# Side-chain changes in a minibinder against the glycine cleavage system transcriptional repressor

The starting design was a 68-residue minibinder that laid two helices across strands and loops of the bacterial glycine cleavage system transcriptional repressor. All structures and effects on binding were computed, not measured.

Target: MQKQLVVTVIGKDKPGIVESLADVITQQQGNWLGSSMSELAGQFAGILHVTVPDEHYRSLCEALVMLPGLTVSFAEGQLGQEPERQVMLSVTGNDRAGIVHEVASILRQLNINVADLTTGCEPAPHSGAPLFYAHALVALPPQLELDDLVAALESLSDDLVVDIDQAFTD

Starting design: GDEEIEEAFEKFEEFVEFMFEIYIFIIERSPRGDNPEYRERVRRRVMRKIAKRLERLLEFLEEELERQ

Predicted structure:
């Protein structure tokens, strides 16, 4: 019988973290099904989904916890989720304090689940003014009109450009 | 007055330049940036923002003209 395991990791960024995780998982006869991991501000962090035989579950968790330089946490995973109406949301505009919270609040008020979110701030191409951007894979309630989502986000300021793409996760 | 009118035009010009920078930023960083339909969709969104700001500028100018 296979156990479903979700692992989170964080530690000071250095070469070989992914290899160390993969070595431990392989040694315990686990299978790395998916992950999302990044370096930000000198820290490497992420989430990964692993299956492992029941008899190796405890030893896998113990081995992961013992990896030097990493803080590791676990949660039970599940498979077989039903299809959701998902879109890619892009928001770009002038950066300011609180913009991520404001965007997130609108998504919550509209009952939109965020499956993946990448945000950042970069200088504008010519002026160097700080540009905020967010790219999110979101799951929409069945009744929500896309134009209403765009209008709600654009109401945050008149310099926010919002685009919704139904391009598939193909 | 005249100073307020000049400031309003200056701010509008700055806004248009900023919208153009946002357009470029989106197009150059998107994997779909070479797709003509995608570029036109982004262009329309930017142009709509500029048009709404221009409407506000026109309203301001009409108010200034009606002051005697």
């Amino acid at each position: 019988m296979q156990k479903q395991l979700v692992v989170t990791v964080i530690g000071k960024d250095k070469p070989g973290i992914v290899e160390s995780l993969a070595d431990v998982i392989t040694q315990q006869q686990g299978n790395w099904l998916g992950s999302s991991m990044s370096e930000l501000a000198g820290q490497f962090a992420g989430i990964l989904h692993v299956t492992v035989p029941d008899e190796h579950y405890r030893s896998l968790c113990e081995a992961l916890v013992m990896l030097p330089g990493l803080t590791v946490s676990f949660a039970e995973g599940q498979l077989g989720q039903e299809p959701e109406r998902q879109v890619m949301l892009s928001v770009t505009g002038n950066d300011r304090a609180g913009i991520v919270h404001e965007v997130a609040s609108i998504l919550r008020q509209l009952n939109i689940n965020v499956a993946d979110l990448t945000t950042g701030c970069e200088p504008a191409p010519h002026s160097g003014a700080p540009l905020f951007y967010a790219h999110a894979l979101v799951a929409l309630p069945p009744q929500l009109e896309l134009d209403d989502l765009v209008a709600a986000l654009e109401s945050l300021s008149d310099d926010l450009v919002v685009d919704i793409d139904q391009a598939f996760t193909d | 007055g005249d100073e307020e009118i000049e400031e309003a035009f200056e701010k509008f010009e700055e806004f248009v330049e900023f919208m153009f920078e946002i357009y470029i930023f989106i197009i150059e960083r998107s994997p779909r940036g070479d797709n003509p339909e995608y570029r036109e969709r982004v262009r329309r969104r930017v142009m709509r923002k500029i048009a709404k700001r221009l409407e506000r500028l026109l309203e301001f100018l009409e108010e200034e003209l009606e002051r005697q």

Below, residues numbered 92 or higher belong to the target, and all others to the binder. On the first helix, Ile22, Phe25 and Ile26 covered the strands around Thr92, while Glu21 hydrogen-bonded to the His126–Ser127 loop. Basic residues on the second helix faced Glu154, Asp158, Asp163 and Asp165. Each variant was built from and compared with the best design so far, the template.

## Alanine in place of Ile22, valine of Ile26, arginine of Lys49

This variant came out behind in the prediction. Ala22 only grazed Thr92 and Val161, and Val26 no longer reached Val161. The thinner packing probably outweighed the backbone hydrogen bonds added by Arg49.

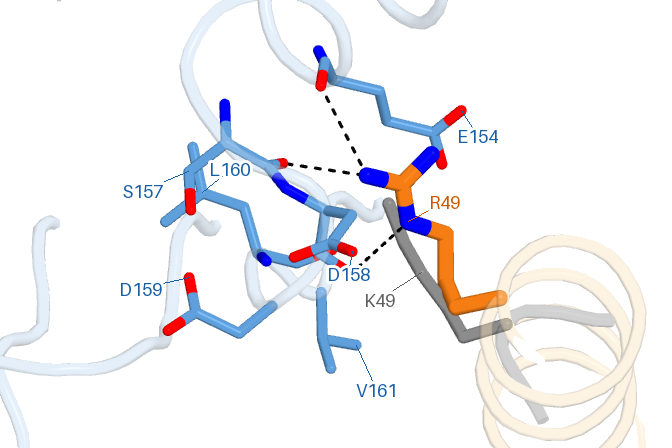
Arginine (orange) in place of Lys49 (gray), with target residues including Glu154 and Asp158 in blue. The close-ups each come from a single predicted structure, whose polar contacts are dashed; the text follows the consensus of the predictions, so the two can differ.

## Leucine in place of Phe25 and Ile26, aspartate of Lys49

These changes were predicted to impair binding severely, and no reliable complex emerged. Losing the broad Phe25 contact and placing an acid beside Glu154 were both plausible causes.

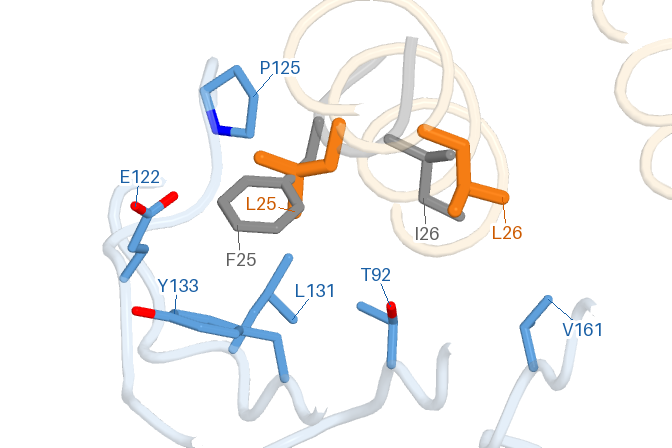
Leucines in place of Phe25 and Ile26, near target Thr92 and Tyr133.

## Aspartate in place of Phe15

The change was expected to reduce affinity. On the first helix, Phe15 had rested against Asp158 and Asp159; aspartate kept no stable contact, perhaps being too short and repelled by their charge.

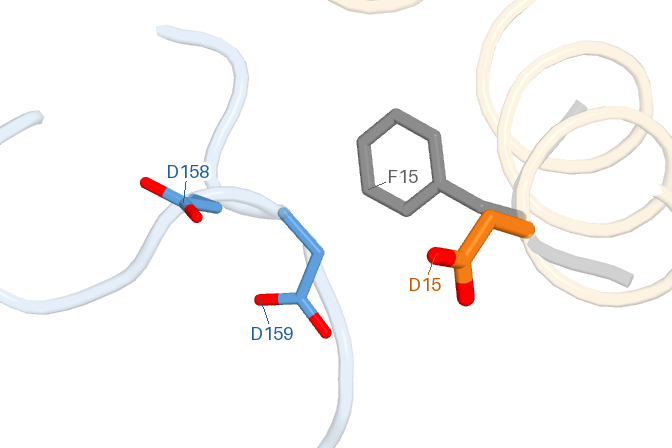
Aspartate in place of Phe15, near target Asp158 and Asp159.

## Arginine in place of Met19

Arginine was predicted to be damaging. It retained methionine's contact with Asp159 and hydrogen-bonded to Asn94, but Ile24 and Phe25 lost Pro125, suggesting an unfavorable shift along the first helix.

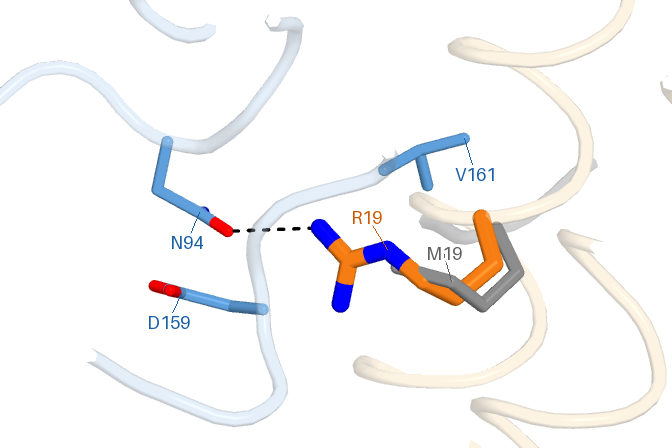
Arginine in place of Met19, near target Asn94 and Asp159.

## Lysine in place of Arg32

This loop change was predicted to be tolerated, without displacing the template. Either side chain formed a salt bridge with Asp165.

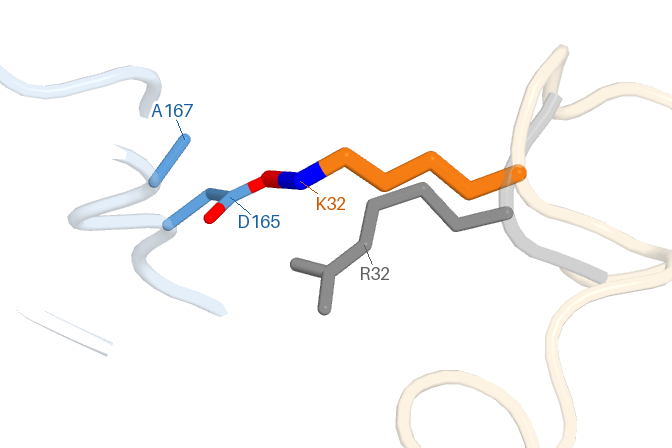
Lysine in place of Arg32, near target Asp165.

## Asparagine in place of Phe18, lysine of Arg32, phenylalanine of Tyr38

The combination came out ahead in the prediction and became the template. On the first helix, Asn18 exchanged the ring's contacts with Asn94, Leu131 and Asp159 for a hydrogen bond to Asn94. Lys32 kept the salt bridge, and Phe38, like tyrosine, only brushed Asp163. Pairing two amides was a plausible source of the gain, although it was not tested alone.

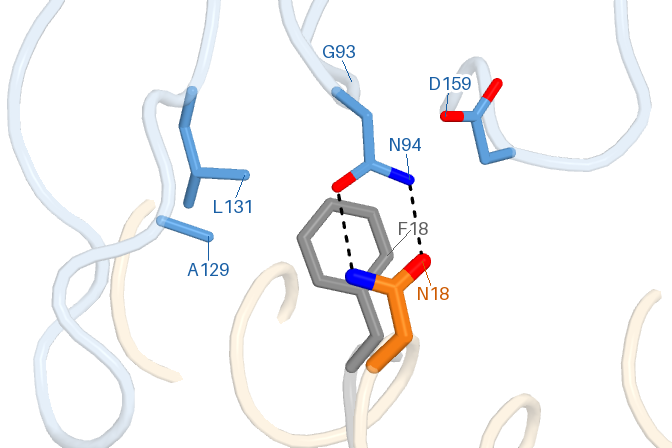
Asparagine in place of Phe18, near target Asn94 and Leu131.

## Isoleucine in place of Phe15, glutamate of Lys32, histidine of Phe38, tyrosine of Arg41

Together these were predicted to impair binding. Ile15 lost Asp158, and positions 32 and 41 gave up salt bridges to Asp165 and Asp163. New contacts with Phe168 and a His38 hydrogen bond to Asp163 apparently did not compensate.

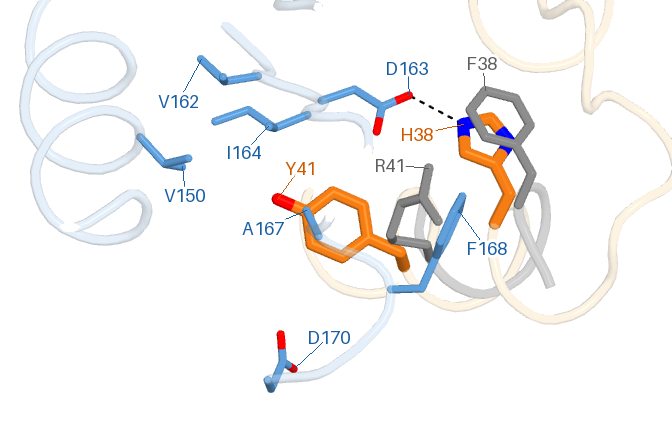
Tyrosine in place of Arg41 and histidine of Phe38, near target Asp163 and Phe168.

## Aspartate in place of Glu21, tyrosine of Ile22, arginine of Lys32

This variant fell far behind in the prediction. Asp21 preserved the loop hydrogen bonds, and Arg32 the salt bridge. Tyr22, however, hydrogen-bonded to Asn94 while Asn18 lost that partner, so the larger side chain may have disrupted the amide pairing.

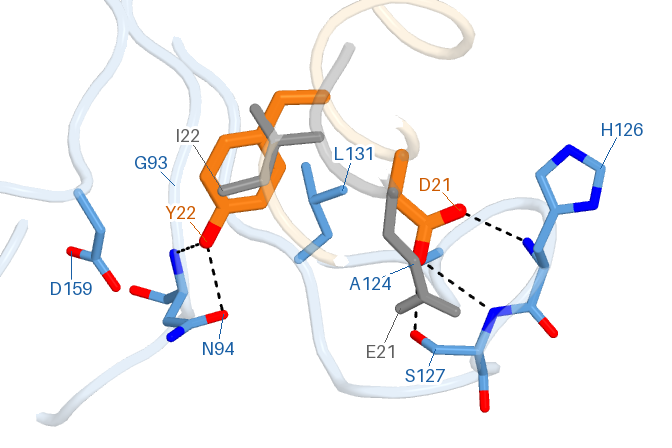
Tyrosine in place of Ile22 and aspartate of Glu21, near target Asn94 and His126.

## Leucine in place of Lys49

Leucine was expected to enhance affinity and was carried forward. It surrendered a salt bridge to Glu154 and hydrogen bonds to the Asp158 and Leu160 backbone, but stayed against Val161, now joined by Val46. A nonpolar side chain probably suited this valine better, since partly burying a charge means stripping away its water.

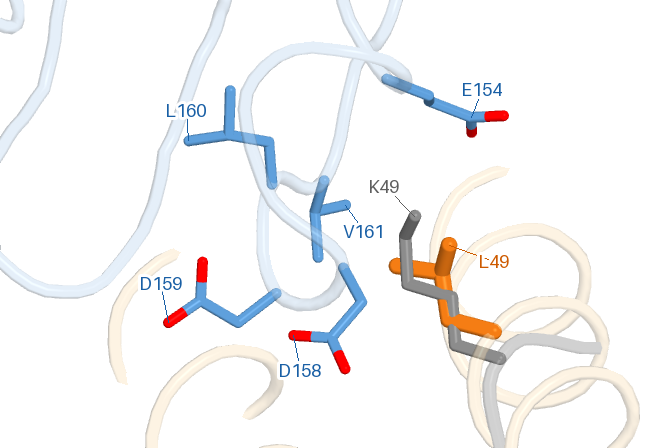
Leucine in place of Lys49, near target Glu154 and Val161.

## Phenylalanine in place of Asn18, glutamate of Arg48, histidine of Arg53

The set was predicted to be highly damaging. Phe18 lay against Asn94 and Leu131 without the hydrogen bond, while the two second-helix changes removed salt bridges to Glu154 and Asp158. Poorer charge complementarity may have compounded the loss of the amide.

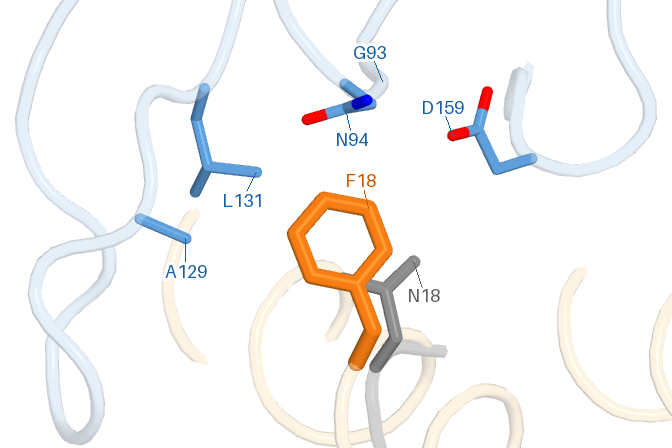
Phenylalanine in place of Asn18, near target Asn94 and Leu131.

## Aspartate in place of Glu21, valine of Ile22, methionine of Arg45, isoleucine of Leu49

Reduced affinity was expected here. Asp21 held the loop, Ile49 still met Val161, and Met45 traded a hydrogen bond to the Val162 backbone for contact with Val161 and Asp163. The shorter Val22 lost Gly93 and Val161, making it a likely but unproven cause.

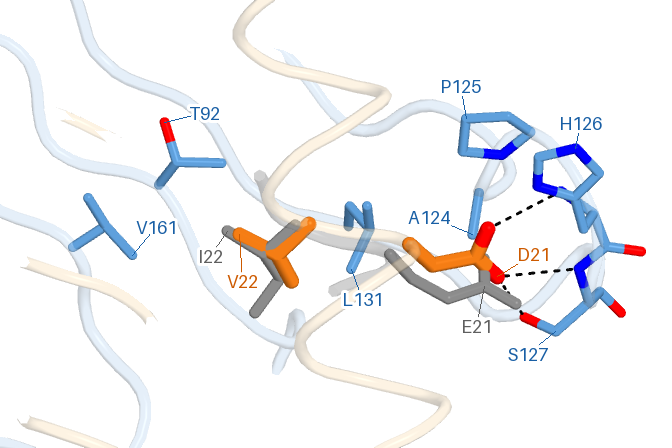
Aspartate in place of Glu21 and valine of Ile22, near target His126 and Thr92.

## Lysine in place of Arg41

Lysine came out behind in the prediction. From the second helix it maintained the Asp163 salt bridge and added a hydrogen bond to the Ile164 backbone, so the contacts did not explain the result.

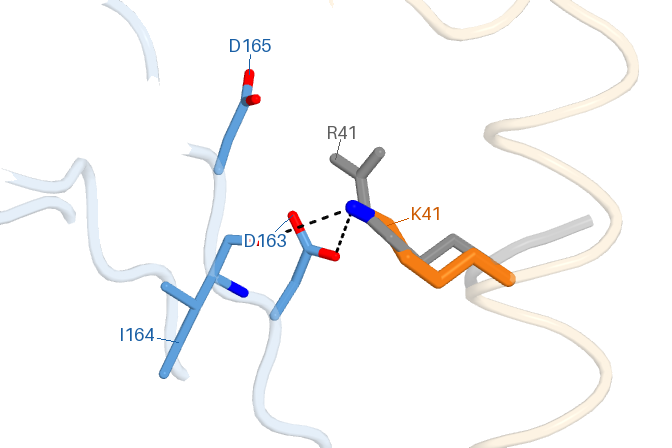
Lysine in place of Arg41, near target Asp163 and Ile164.

## Alanine in place of Glu21, leucine of Ile22, lysine of Arg45, glutamine of Arg53

Binding was predicted to be greatly impaired, and the binder could not be placed with confidence. Alanine could not supply the side-chain hydrogen bonds to the His126–Ser127 loop, nor glutamine the Asp158 salt bridge, but individual contributions remained unresolved.

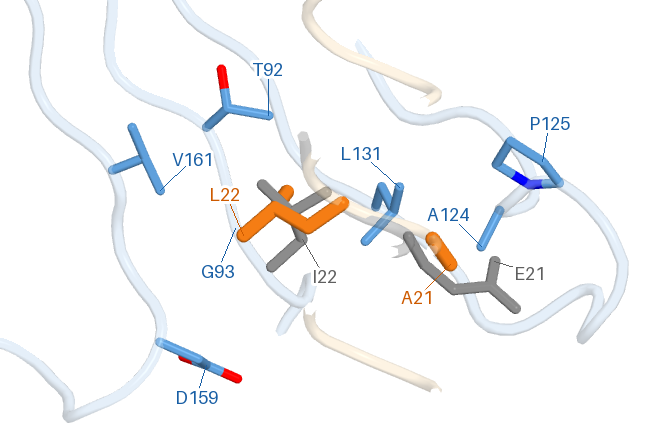
Leucine in place of Ile22 and alanine of Glu21, near target Thr92 and Ala124.

## Aspartate in place of Glu21, glutamate of Ile24, lysine of Arg41, isoleucine of Arg45

These changes were predicted to be advantageous, and all entered the template. Asp21 kept the loop's backbone hydrogen bonds and added one to the Ser127 side chain, while position 24 moved its contact from Pro125 to His126. Ile45 abandoned arginine's contacts with Val150 and Val162 to lie against Val161 and Asp163, plausibly extending the nonpolar patch. Lys41 again engaged Asp163 and Ile164; having been unfavorable alone, it was either offset or helped by the other changes.

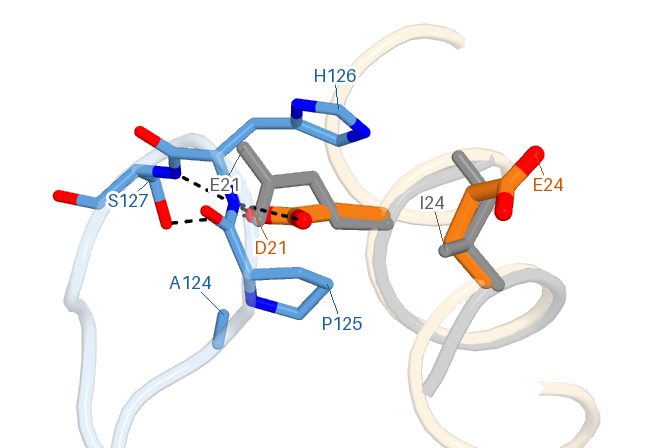
Aspartate in place of Glu21 and glutamate of Ile24, near target Pro125 and His126.

## Tryptophan in place of Phe15, glutamate of Asp21, methionine of Glu24, tyrosine of Ile45

The prediction put this variant far behind. Glu21 still held the loop backbone, but Met24 scarcely reached His126. Trp15 and Tyr45 gained hydrogen bonds to Asp158 and Glu154, respectively, yet position 15 lost Asp159 and Leu49 lost Val161. The bulkier rings may have disturbed the fit.

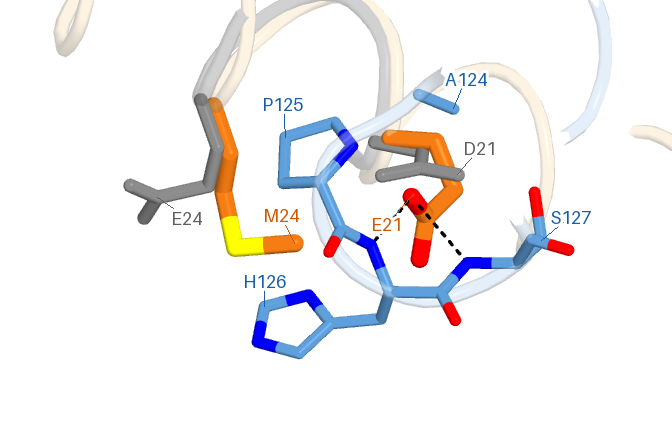
Glutamate in place of Asp21 and methionine of Glu24, near target His126 and Ser127.

## Glutamate in place of Asp21

The reversal was predicted to be tolerated, and the template kept aspartate. Glutamate additionally reached Ala124, but both acids hydrogen-bonded to His126 and Ser127, suggesting that their length mattered little.

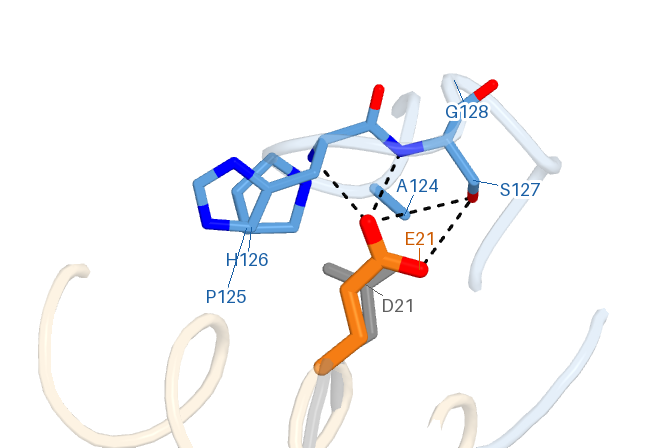
Glutamate in place of Asp21, near target His126 and Ser127.

## Alanine in place of Phe15 and Leu49, tyrosine of Phe25, leucine of Ile26

This combination was expected to reduce affinity sharply and gave no dependable binding arrangement. The alanines presumably removed packing against Asp158, Asp159 and Val161, while Tyr25 and Leu26 may have fitted poorly around Thr92.

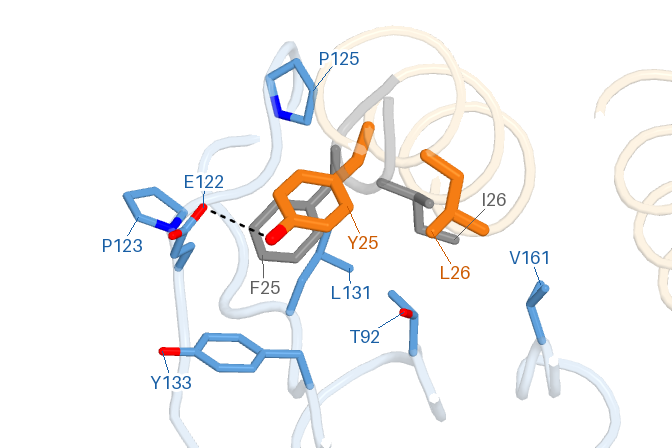
Tyrosine in place of Phe25 and leucine of Ile26, near target Thr92 and Tyr133.

## The resulting design and the target's preferences

The best design carried Asn18, Asp21, Glu24, Lys32, Phe38, Lys41, Ile45 and Leu49, and came out far ahead of the start in the prediction.

Final design: GDEEIEEAFEKFEEFVENMFDIYEFIIERSPKGDNPEFREKVRRIVMRLIAKRLERLLEFLEEELERQ

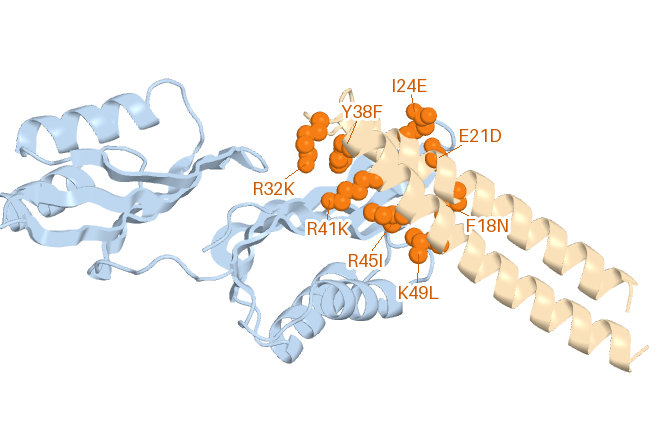
The final complex, with the target pale blue, the binder pale orange and side chains differing from the start as orange spheres.

The predictions favored a nonpolar center over target Thr92, Leu131 and Val161, supplied by binder Ile22, Phe25, Ile26, Ile45 and Leu49. Of these, only leucine at 49 was supported by an isolated change. Every variant altering 22, 25 or 26 fell behind, though always with other changes present.

Around that center, they favored either acid at 21 for the His126–Ser127 loop, probably asparagine at 18 for Asn94, and retention of Phe15 and Met19 beside Asp159. Basic residues at 32, 41, 48, 52, 53 and 56 complemented the target's acidic edge. The predictions argued against shrinking the central side chains, introducing tyrosine at 22 or 45, or facing that edge with acids, and added hydrogen bonds alone were a poor guide to improvement.